# Shaping a nanobody against MUS81

The target is crossover junction endonuclease MUS81 from fabids, or possibly one domain of it.

Target sequence: MTVSDVFSIQLMQVPQVTEEVALAVLDLYPTLLSLARAYSLLESDVAAQEEMLRTQSNNVVNAGASKNIFHLVWGN

Starting nanobody, numbered sequentially along the chain: QVQLQESGGGLVQAGGSLRLSCAASGRTISDLQLGWFRQAPGKEREFVAAVSRLGIITYNADSVKGRFTISRDNAKNTVSLQMNSLKPEDTAVYYCAAWRYGIRIRGEYDYWGQGTQVTVSS

In silico complex, binder last:
């Protein structure tokens, strides 16, 4: 089981994150570290962070999934 | 490190088509996002199109939506831009770019090509 497999499984634990959504996230950010770094570059702009995956994925990641992933990865 | 080389630029009449290609060397591009940018004389460099690492996500600037199609071929280590219904406003130097993180991460366009001129005559 690869690091990407573990990250994919963790993503699918998030509400509203389907396999298709998880694959789109992995397509953009292959590791949790790469995703967390992207959120950190938006600093404390929570609105931008919540929308980041939705906008970057061209809506493949829906608004709910984008928000839920952000709060799981960065919010705590 | 990656070296990017564009090709396929030239002169074309309005309404015509042109296909740009960008060949990468030094390493494979399979772990990179790829994109095309352009710069017209006296204007800022602007985003044209991008494709995600696996090809699942594509994005086009509003000005080229429906006319330009980005594609990648990881086996050939290339990215292409099919440009249809060309307009004089599309005249610019077109640049290939590659980066590691998200299509919209600021300041992290890791690699750029030299550019290829596209000129659209009326």
């Amino acid at each position: 089981m690869t690091v990407s497999d573990v990250f994919s499984i963790q993503l699918m634990q998030v509400p509203q994150v389907t396999e298709e959504v998880a694959l789109a996230v992995l397509d953009l950010y292959p590791t949790l570290l790469s995703l967390a770094r992207a959120y950190s570059l938006l600093e404390s702009d929570v609105a931008a962070q919540e929308e980041m995956l939705r906008t970057q994925s061209n809506n493949v990641v829906n608004a709910g999934a984008s928000k839920n992933i952000f709060h799981l990865v960065w919010g705590n | 490190q990656v070296q990017l080389q564009e090709s396929g630029g030239g002169l074309v009449q309005a309404g015509g088509s042109l296909r740009l290609s960008c060949a990468a060397s030094g390493r494979t591009i399979s772990d990179l996002q790829l994109g095309w940018f352009r710069q017209a004389p006296g204007k800022e460099r602007e985003f044209v199109a991008a494709v995600s690492r696996l090809g699942i996500i594509t994005y086009n600037a509003d000005s080229v939506k429906g006319r330009f199609t980005i594609s990648r071929d990881n086996a050939k280590n290339t990215v292409s831009l099919q440009m249809n219904s060309l307009k004089p406003e599309d005249t610019a130097v077109y640049y290939c770019a590659a980066w590691r993180y998200g299509i919209r991460i600021r300041g992290e366009y890791d690699y750029w090509g030299q550019g290829t001129q596209v000129t659209v005559s009326s």

All structures and binding outcomes here are computed, not measured, and reflect how a structure prediction model rates each interface.

## The CDR2 and CDR3 loops

What does S52->N + G55->W do to the binder's CDR2? This candidate scores below the starting sequence, which remains the working design. The replacements add an amide and put a large ring where a flexible glycine was. Neither design settles into a reliable pose, so no contact explains the drop.

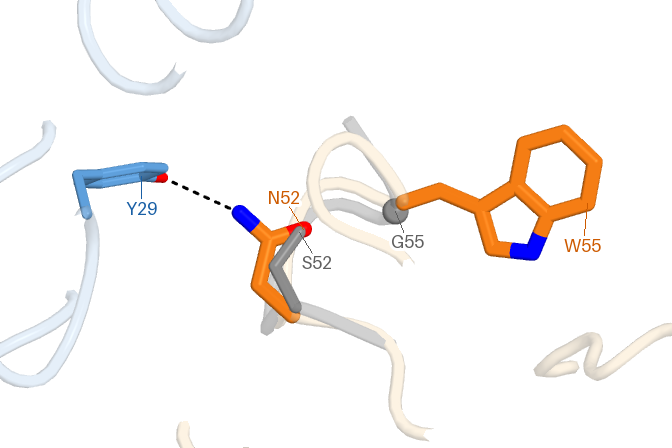
S52->N + G55->W near target Y29, with the old binder laid onto the new pose, old side chains in gray, new ones in orange and target residues in blue. Throughout, dashed lines are the polar contacts of just the one model drawn; only those that persist from model to model count as bonds in the text.

How does S52->K + G55->A fare at the same positions? It also scores below the working design. Lysine brings a positive charge and alanine only a methyl group, but the binder's placement stays too uncertain to assess either.

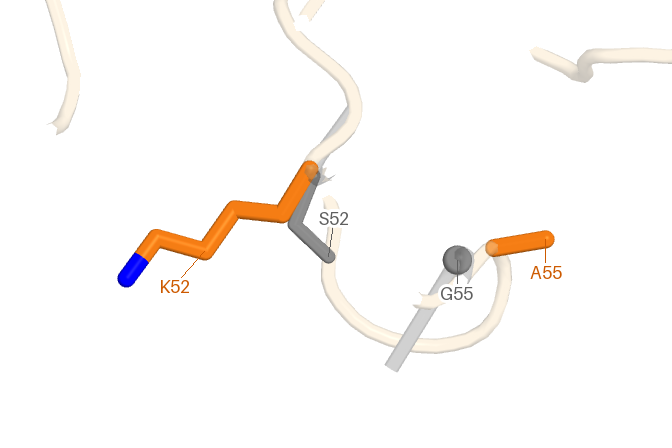
S52->K + G55->A, with the old binder laid onto the new pose and no target residue close enough to draw.

What about G55->V + Y101->V, with a valine each in CDR2 and CDR3? The score falls below the working design's. Branched valine restricts the backbone more than glycine and offers less surface than tyrosine, though without a dependable pose the cause remains open.

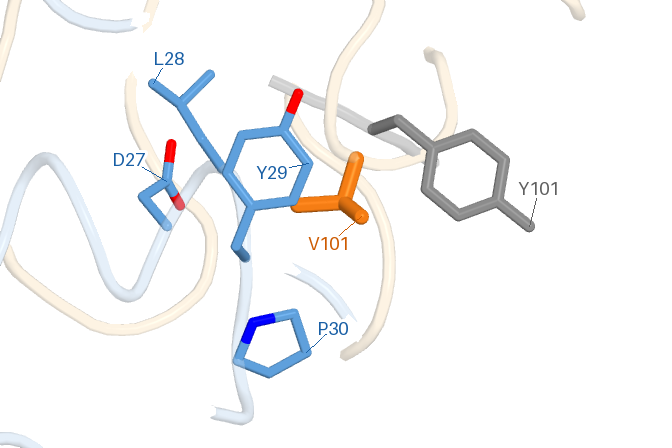
Y101->V near target D27, L28, Y29 and P30, with the old binder laid onto the new pose.

Does I57->V + R100->S change the picture? This candidate comes in below the working design too. It shortens a hydrophobic side chain in CDR2 and removes a charge from CDR3, and the model still cannot place the binder with confidence.

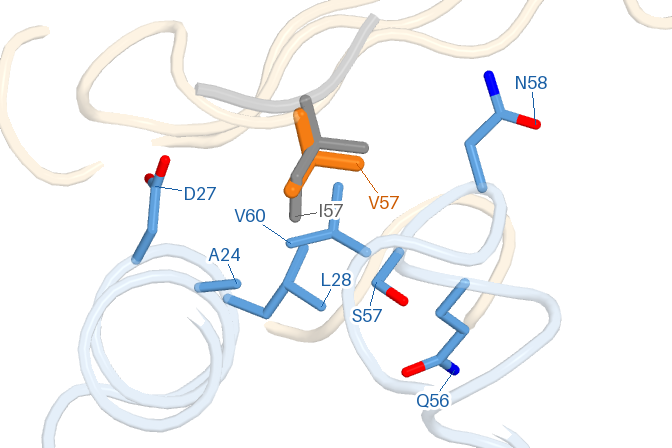
I57->V beside target A24, D27, L28, Q56, S57, N58 and V60.

## The middle of CDR2

Where does S52->L + L54->I land? It scores about level with the working design, so the starting sequence stays. One replacement trades a hydroxyl for a hydrophobic group, and the other only moves a branch point. No clear pose emerges.

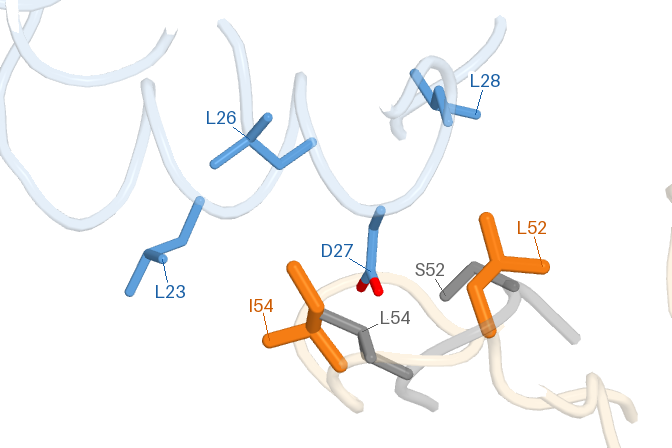
S52->L + L54->I beside target L23, L26, D27 and L28.

What happens with L54->E + I56->R? The candidate scores far above the starting sequence and becomes the working design. With two hydrophobic residues exchanged for charged ones, a credible pose appears around D27, on a target helix. Binder E54 and R56 both rest against D27 and hydrogen-bond to it through their backbones. R56 also forms a salt bridge with it and lies against target L23.

Pairing arginine with aspartate is a plausible source of the gain, although the replacements arrive together. The contacts do not show why an acidic side chain would suit position 54.

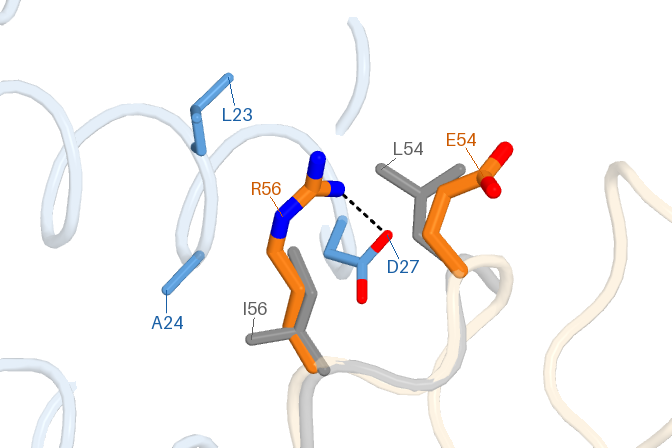
L54->E + I56->R beside target L23, A24 and D27.

How does the binder take R53->Y + I57->T? The result is far below the working design, and the pose becomes unreliable. Binder R53 had hydrogen-bonded to the backbone of target L26 and D27 while touching D27 and P30. Binder I57 had nestled against target A24, L28 and S57. Tyrosine cannot copy arginine's array of hydrogen-bond donors, and threonine is smaller and more polar than isoleucine, so either could be responsible.

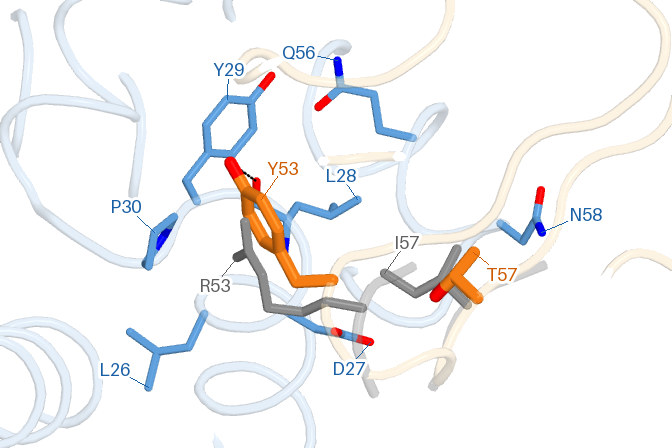
R53->Y + I57->T beside target L26, D27, L28, Y29, P30, Q56 and N58.

What follows from R53->K + G102->T? This candidate scores far below the working design and loses its defined pose. Lysine keeps the charge of binder R53 but lacks the flat, branched tip that can bond to target L26 and D27 together. In CDR3, G102 had made a backbone-to-backbone hydrogen bond with target L28, an approach that threonine may obstruct. The two effects cannot be separated.

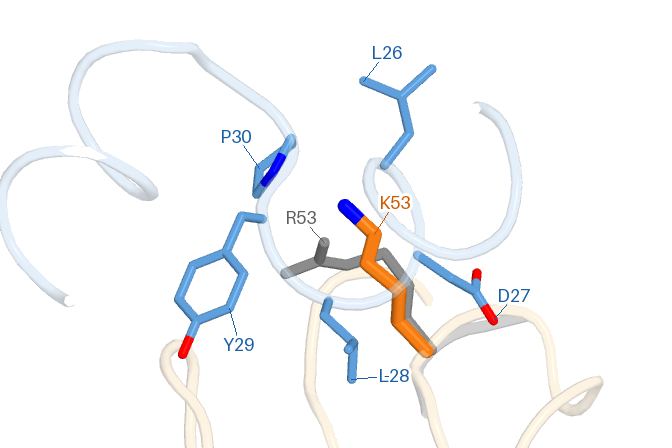
R53->K laid onto the earlier design's pose, near target L26, D27, L28, Y29 and P30.

## Along the CDR2 strands

How does S52->R + Y59->W compare? It falls far below the working design, with no trustworthy pose left. Binder S52 had touched and hydrogen-bonded to target D27, while Y59 had leaned on target N58. Arginine could complement D27 in charge, but it may be too long for a spot that serine fills. The larger ring at 59 could also contribute.

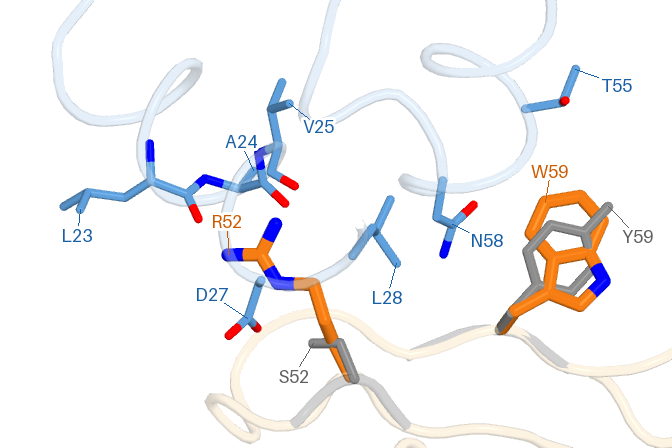
S52->R + Y59->W laid onto the earlier design's pose, near target L23, A24, V25, D27, L28, T55 and N58.

What is the effect of S52->G + R56->I? The candidate scores below the working design, though it holds a pose. Binder G52 only grazes target D27, without serine's hydrogen bond. I56 lies against target L23, A24 and D27 and keeps the backbone bond to D27, but cannot form the salt bridge.

Binder R53 and I57 gain backbone bonds to D27, while E54 stops resting against it and T58 loses its bond to target N58. The new bonds apparently do not make up for these losses. The surviving pose suggests that E54 can support docking without arginine at 56.

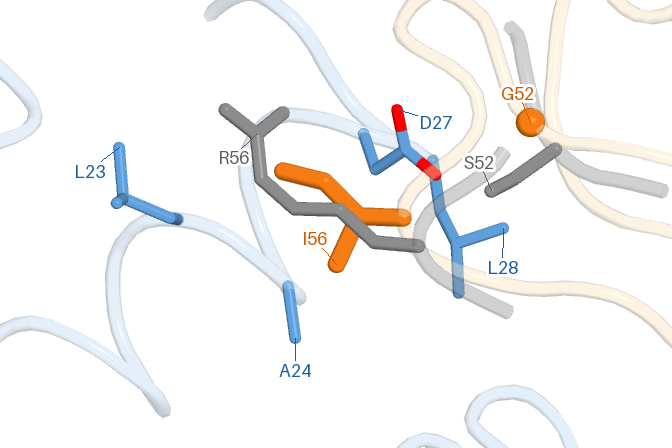
S52->G + R56->I beside target L23, A24, D27 and L28.

And G55->A + Y59->H? This pair scores far above the working design and takes its place. Binder A55 just brushes target D27, as glycine did. The visible change is at 59, where histidine keeps tyrosine's contact with target N58 and adds hydrogen bonds to the backbone of target T55 and Q56. A shorter polar side chain seems to meet that helix end better, providing a second anchor. Alanine may also help by steadying the loop.

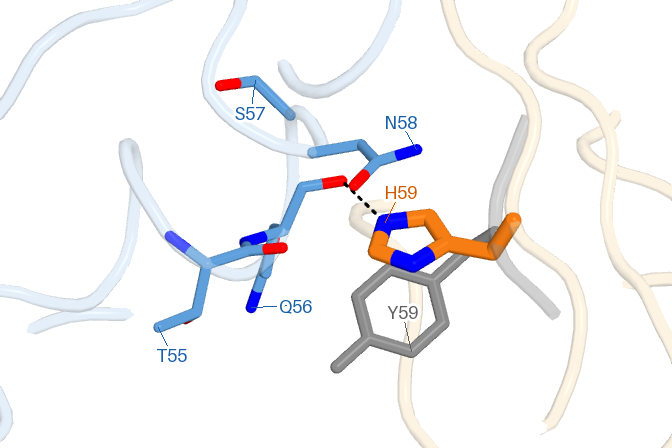
Y59->H beside target T55, Q56, S57 and N58.

## CDR2 and its neighboring loops

What comes of R56->W + R100->Y? The score drops far below the working design's. Binder W56 still touches target D27 and bonds to it through the backbone, but the salt bridge and the contact with target L23 are gone. Binder R53 also loses touch with target P30. In CDR3, position 100 only skims target L28 with either residue. That points toward position 56, where both candidates that remove arginine lose ground, although each carries another replacement.

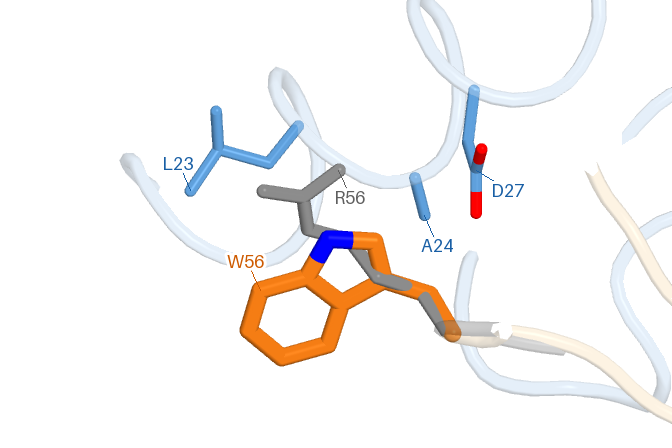
R56->W beside target L23, A24 and D27.

How does E54->F + I57->V turn out? It scores far below the working design, and the pose is no longer dependable. Binder E54 had met target D27 through close contact and a backbone bond, and a hydrophobic ring may suit that polar spot poorly. Valine offers one carbon less than I57 to target A24, L28 and S57. Either change could unsettle the loop.

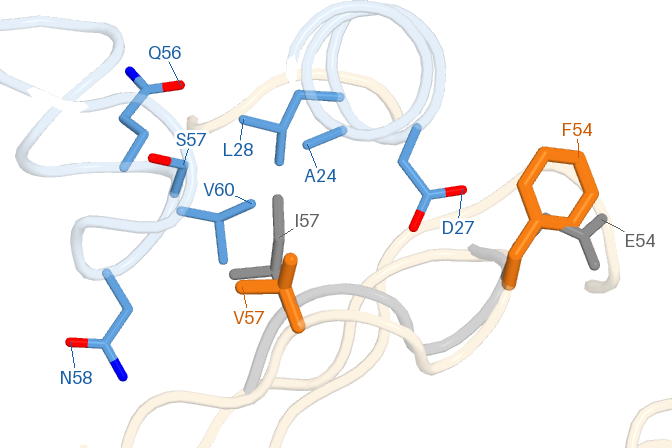
E54->F + I57->V laid onto the earlier design's pose, near target A24, D27, L28, Q56, S57, N58 and V60.

What do the modest replacements S52->A + R104->K do? They leave the candidate far below the working design, without a secure pose. Alanine removes the hydroxyl that binder S52 uses to bond to target D27. R104 in CDR3 had no lasting target contact, so the hydroxyl is the likelier cause. Yet the G52 candidate kept a pose without it, and an indirect role for R104 remains possible.

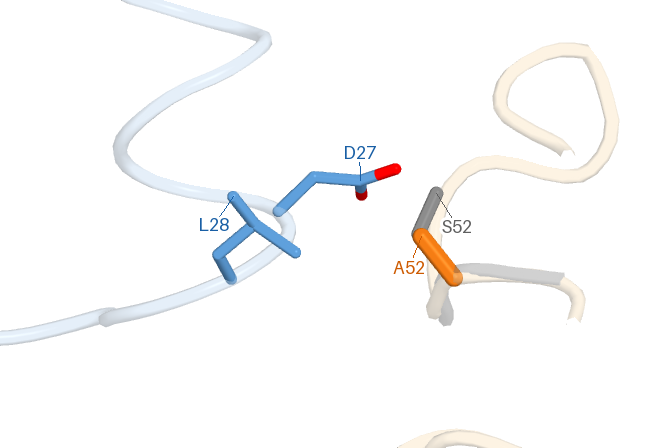
S52->A laid onto the earlier design's pose, near target D27 and L28.

Where does R53->Y + E54->G end up? It scores far below the working design despite several new contacts. Binder Y53 still touches target P30, and the backbones of Y53, G54 and A55 all bond to target D27. Binder Y101 gains contact with target A38 and L41.

However, binder R53 and Q33 no longer supply side-chain bonds to the D27 backbone, R56 loses its salt bridge, and H59 loses its bond to target T55. The loop appears to shift, trading specific side-chain interactions for backbone bonds that do not compensate.

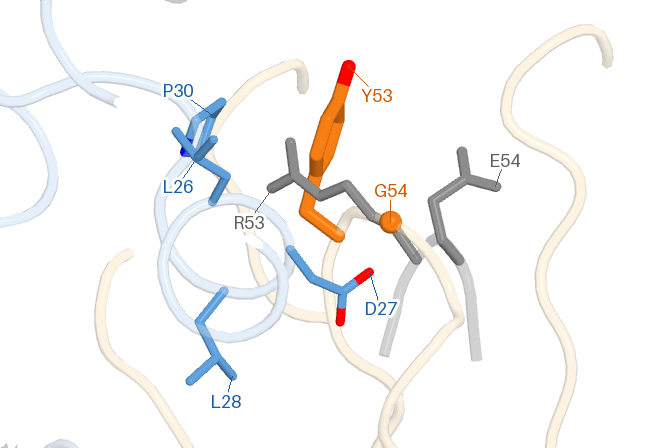
R53->Y + E54->G beside target L26, D27, L28 and P30.

What does T28->S + H59->Q bring? The candidate scores above the working design and replaces it. Binder position 28, in CDR1, makes no stable target contact before or after. Q59 repeats histidine's hydrogen bonds to the backbone of target T55 and Q56 and its contact with N58. A flexible amide might make those bonds more comfortably, but the unchanged contacts do not explain the gain or reveal which replacement causes it.

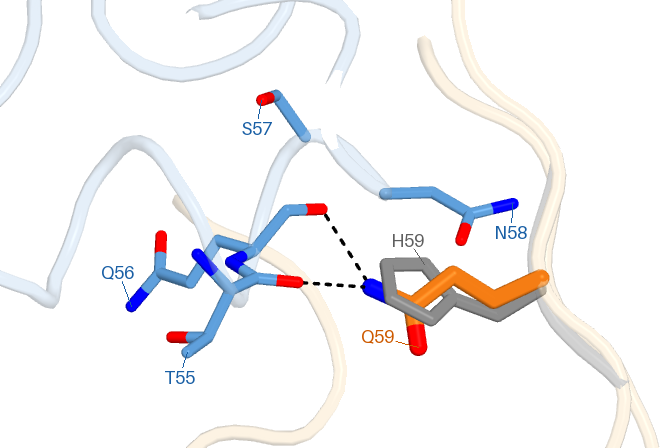
H59->Q beside target T55, Q56, S57 and N58.

## The whole interface

The best design overall carries T28->S + L54->E + G55->A + I56->R + Y59->Q. It scores far above the starting nanobody, and its interface is predicted with confidence.

Final sequence: QVQLQESGGGLVQAGGSLRLSCAASGRSISDLQLGWFRQAPGKEREFVAAVSREARITQNADSVKGRFTISRDNAKNTVSLQMNSLKPEDTAVYYCAAWRYGIRIRGEYDYWGQGTQVTVSS

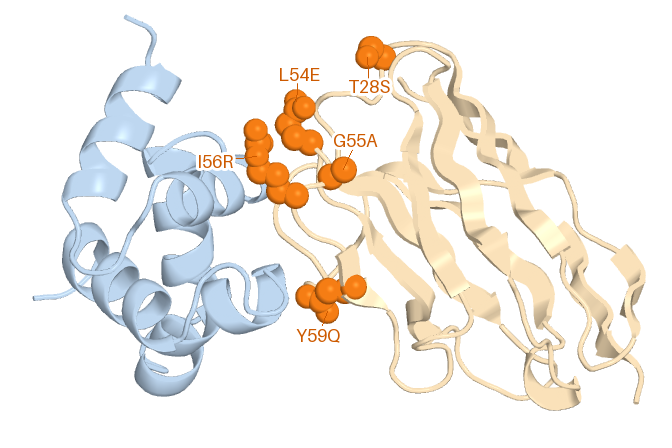
The final complex, with the target in pale blue, the binder in pale orange and side chains that differ from the start as orange spheres.

The predictions favor a binder that surrounds target D27. That means a small hydroxyl at binder position 52, an arginine at 56 for the salt bridge, and backbone bonds from 54 and 56. Binder R53 and Q33 add hydrogen bonds to the D27 backbone. Glutamate is the favored residue at 54, though the role of its charge is unclear.

Beside this polar center, the models favor hydrophobic cover from binder I57 on target A24 and L28, I103 on L28, and Y101 on Y29, P30 and S34. Binder G102 brings its backbone close enough to bond to L28. A second anchor calls for a medium-sized hydrogen-bond donor at 59, glutamine or histidine, facing the backbone of target T55 and Q56, while binder T58 bonds to target N58.

Since every replacement was tried in a pair, the cautions are inferences. The predictions argue against replacing binder S52 or R53, shrinking I57, adding bulk at G102, or putting large aromatic rings at 54, 56 or 59. They also disfavor gaining extra contacts at the cost of the side-chain bonds around target D27.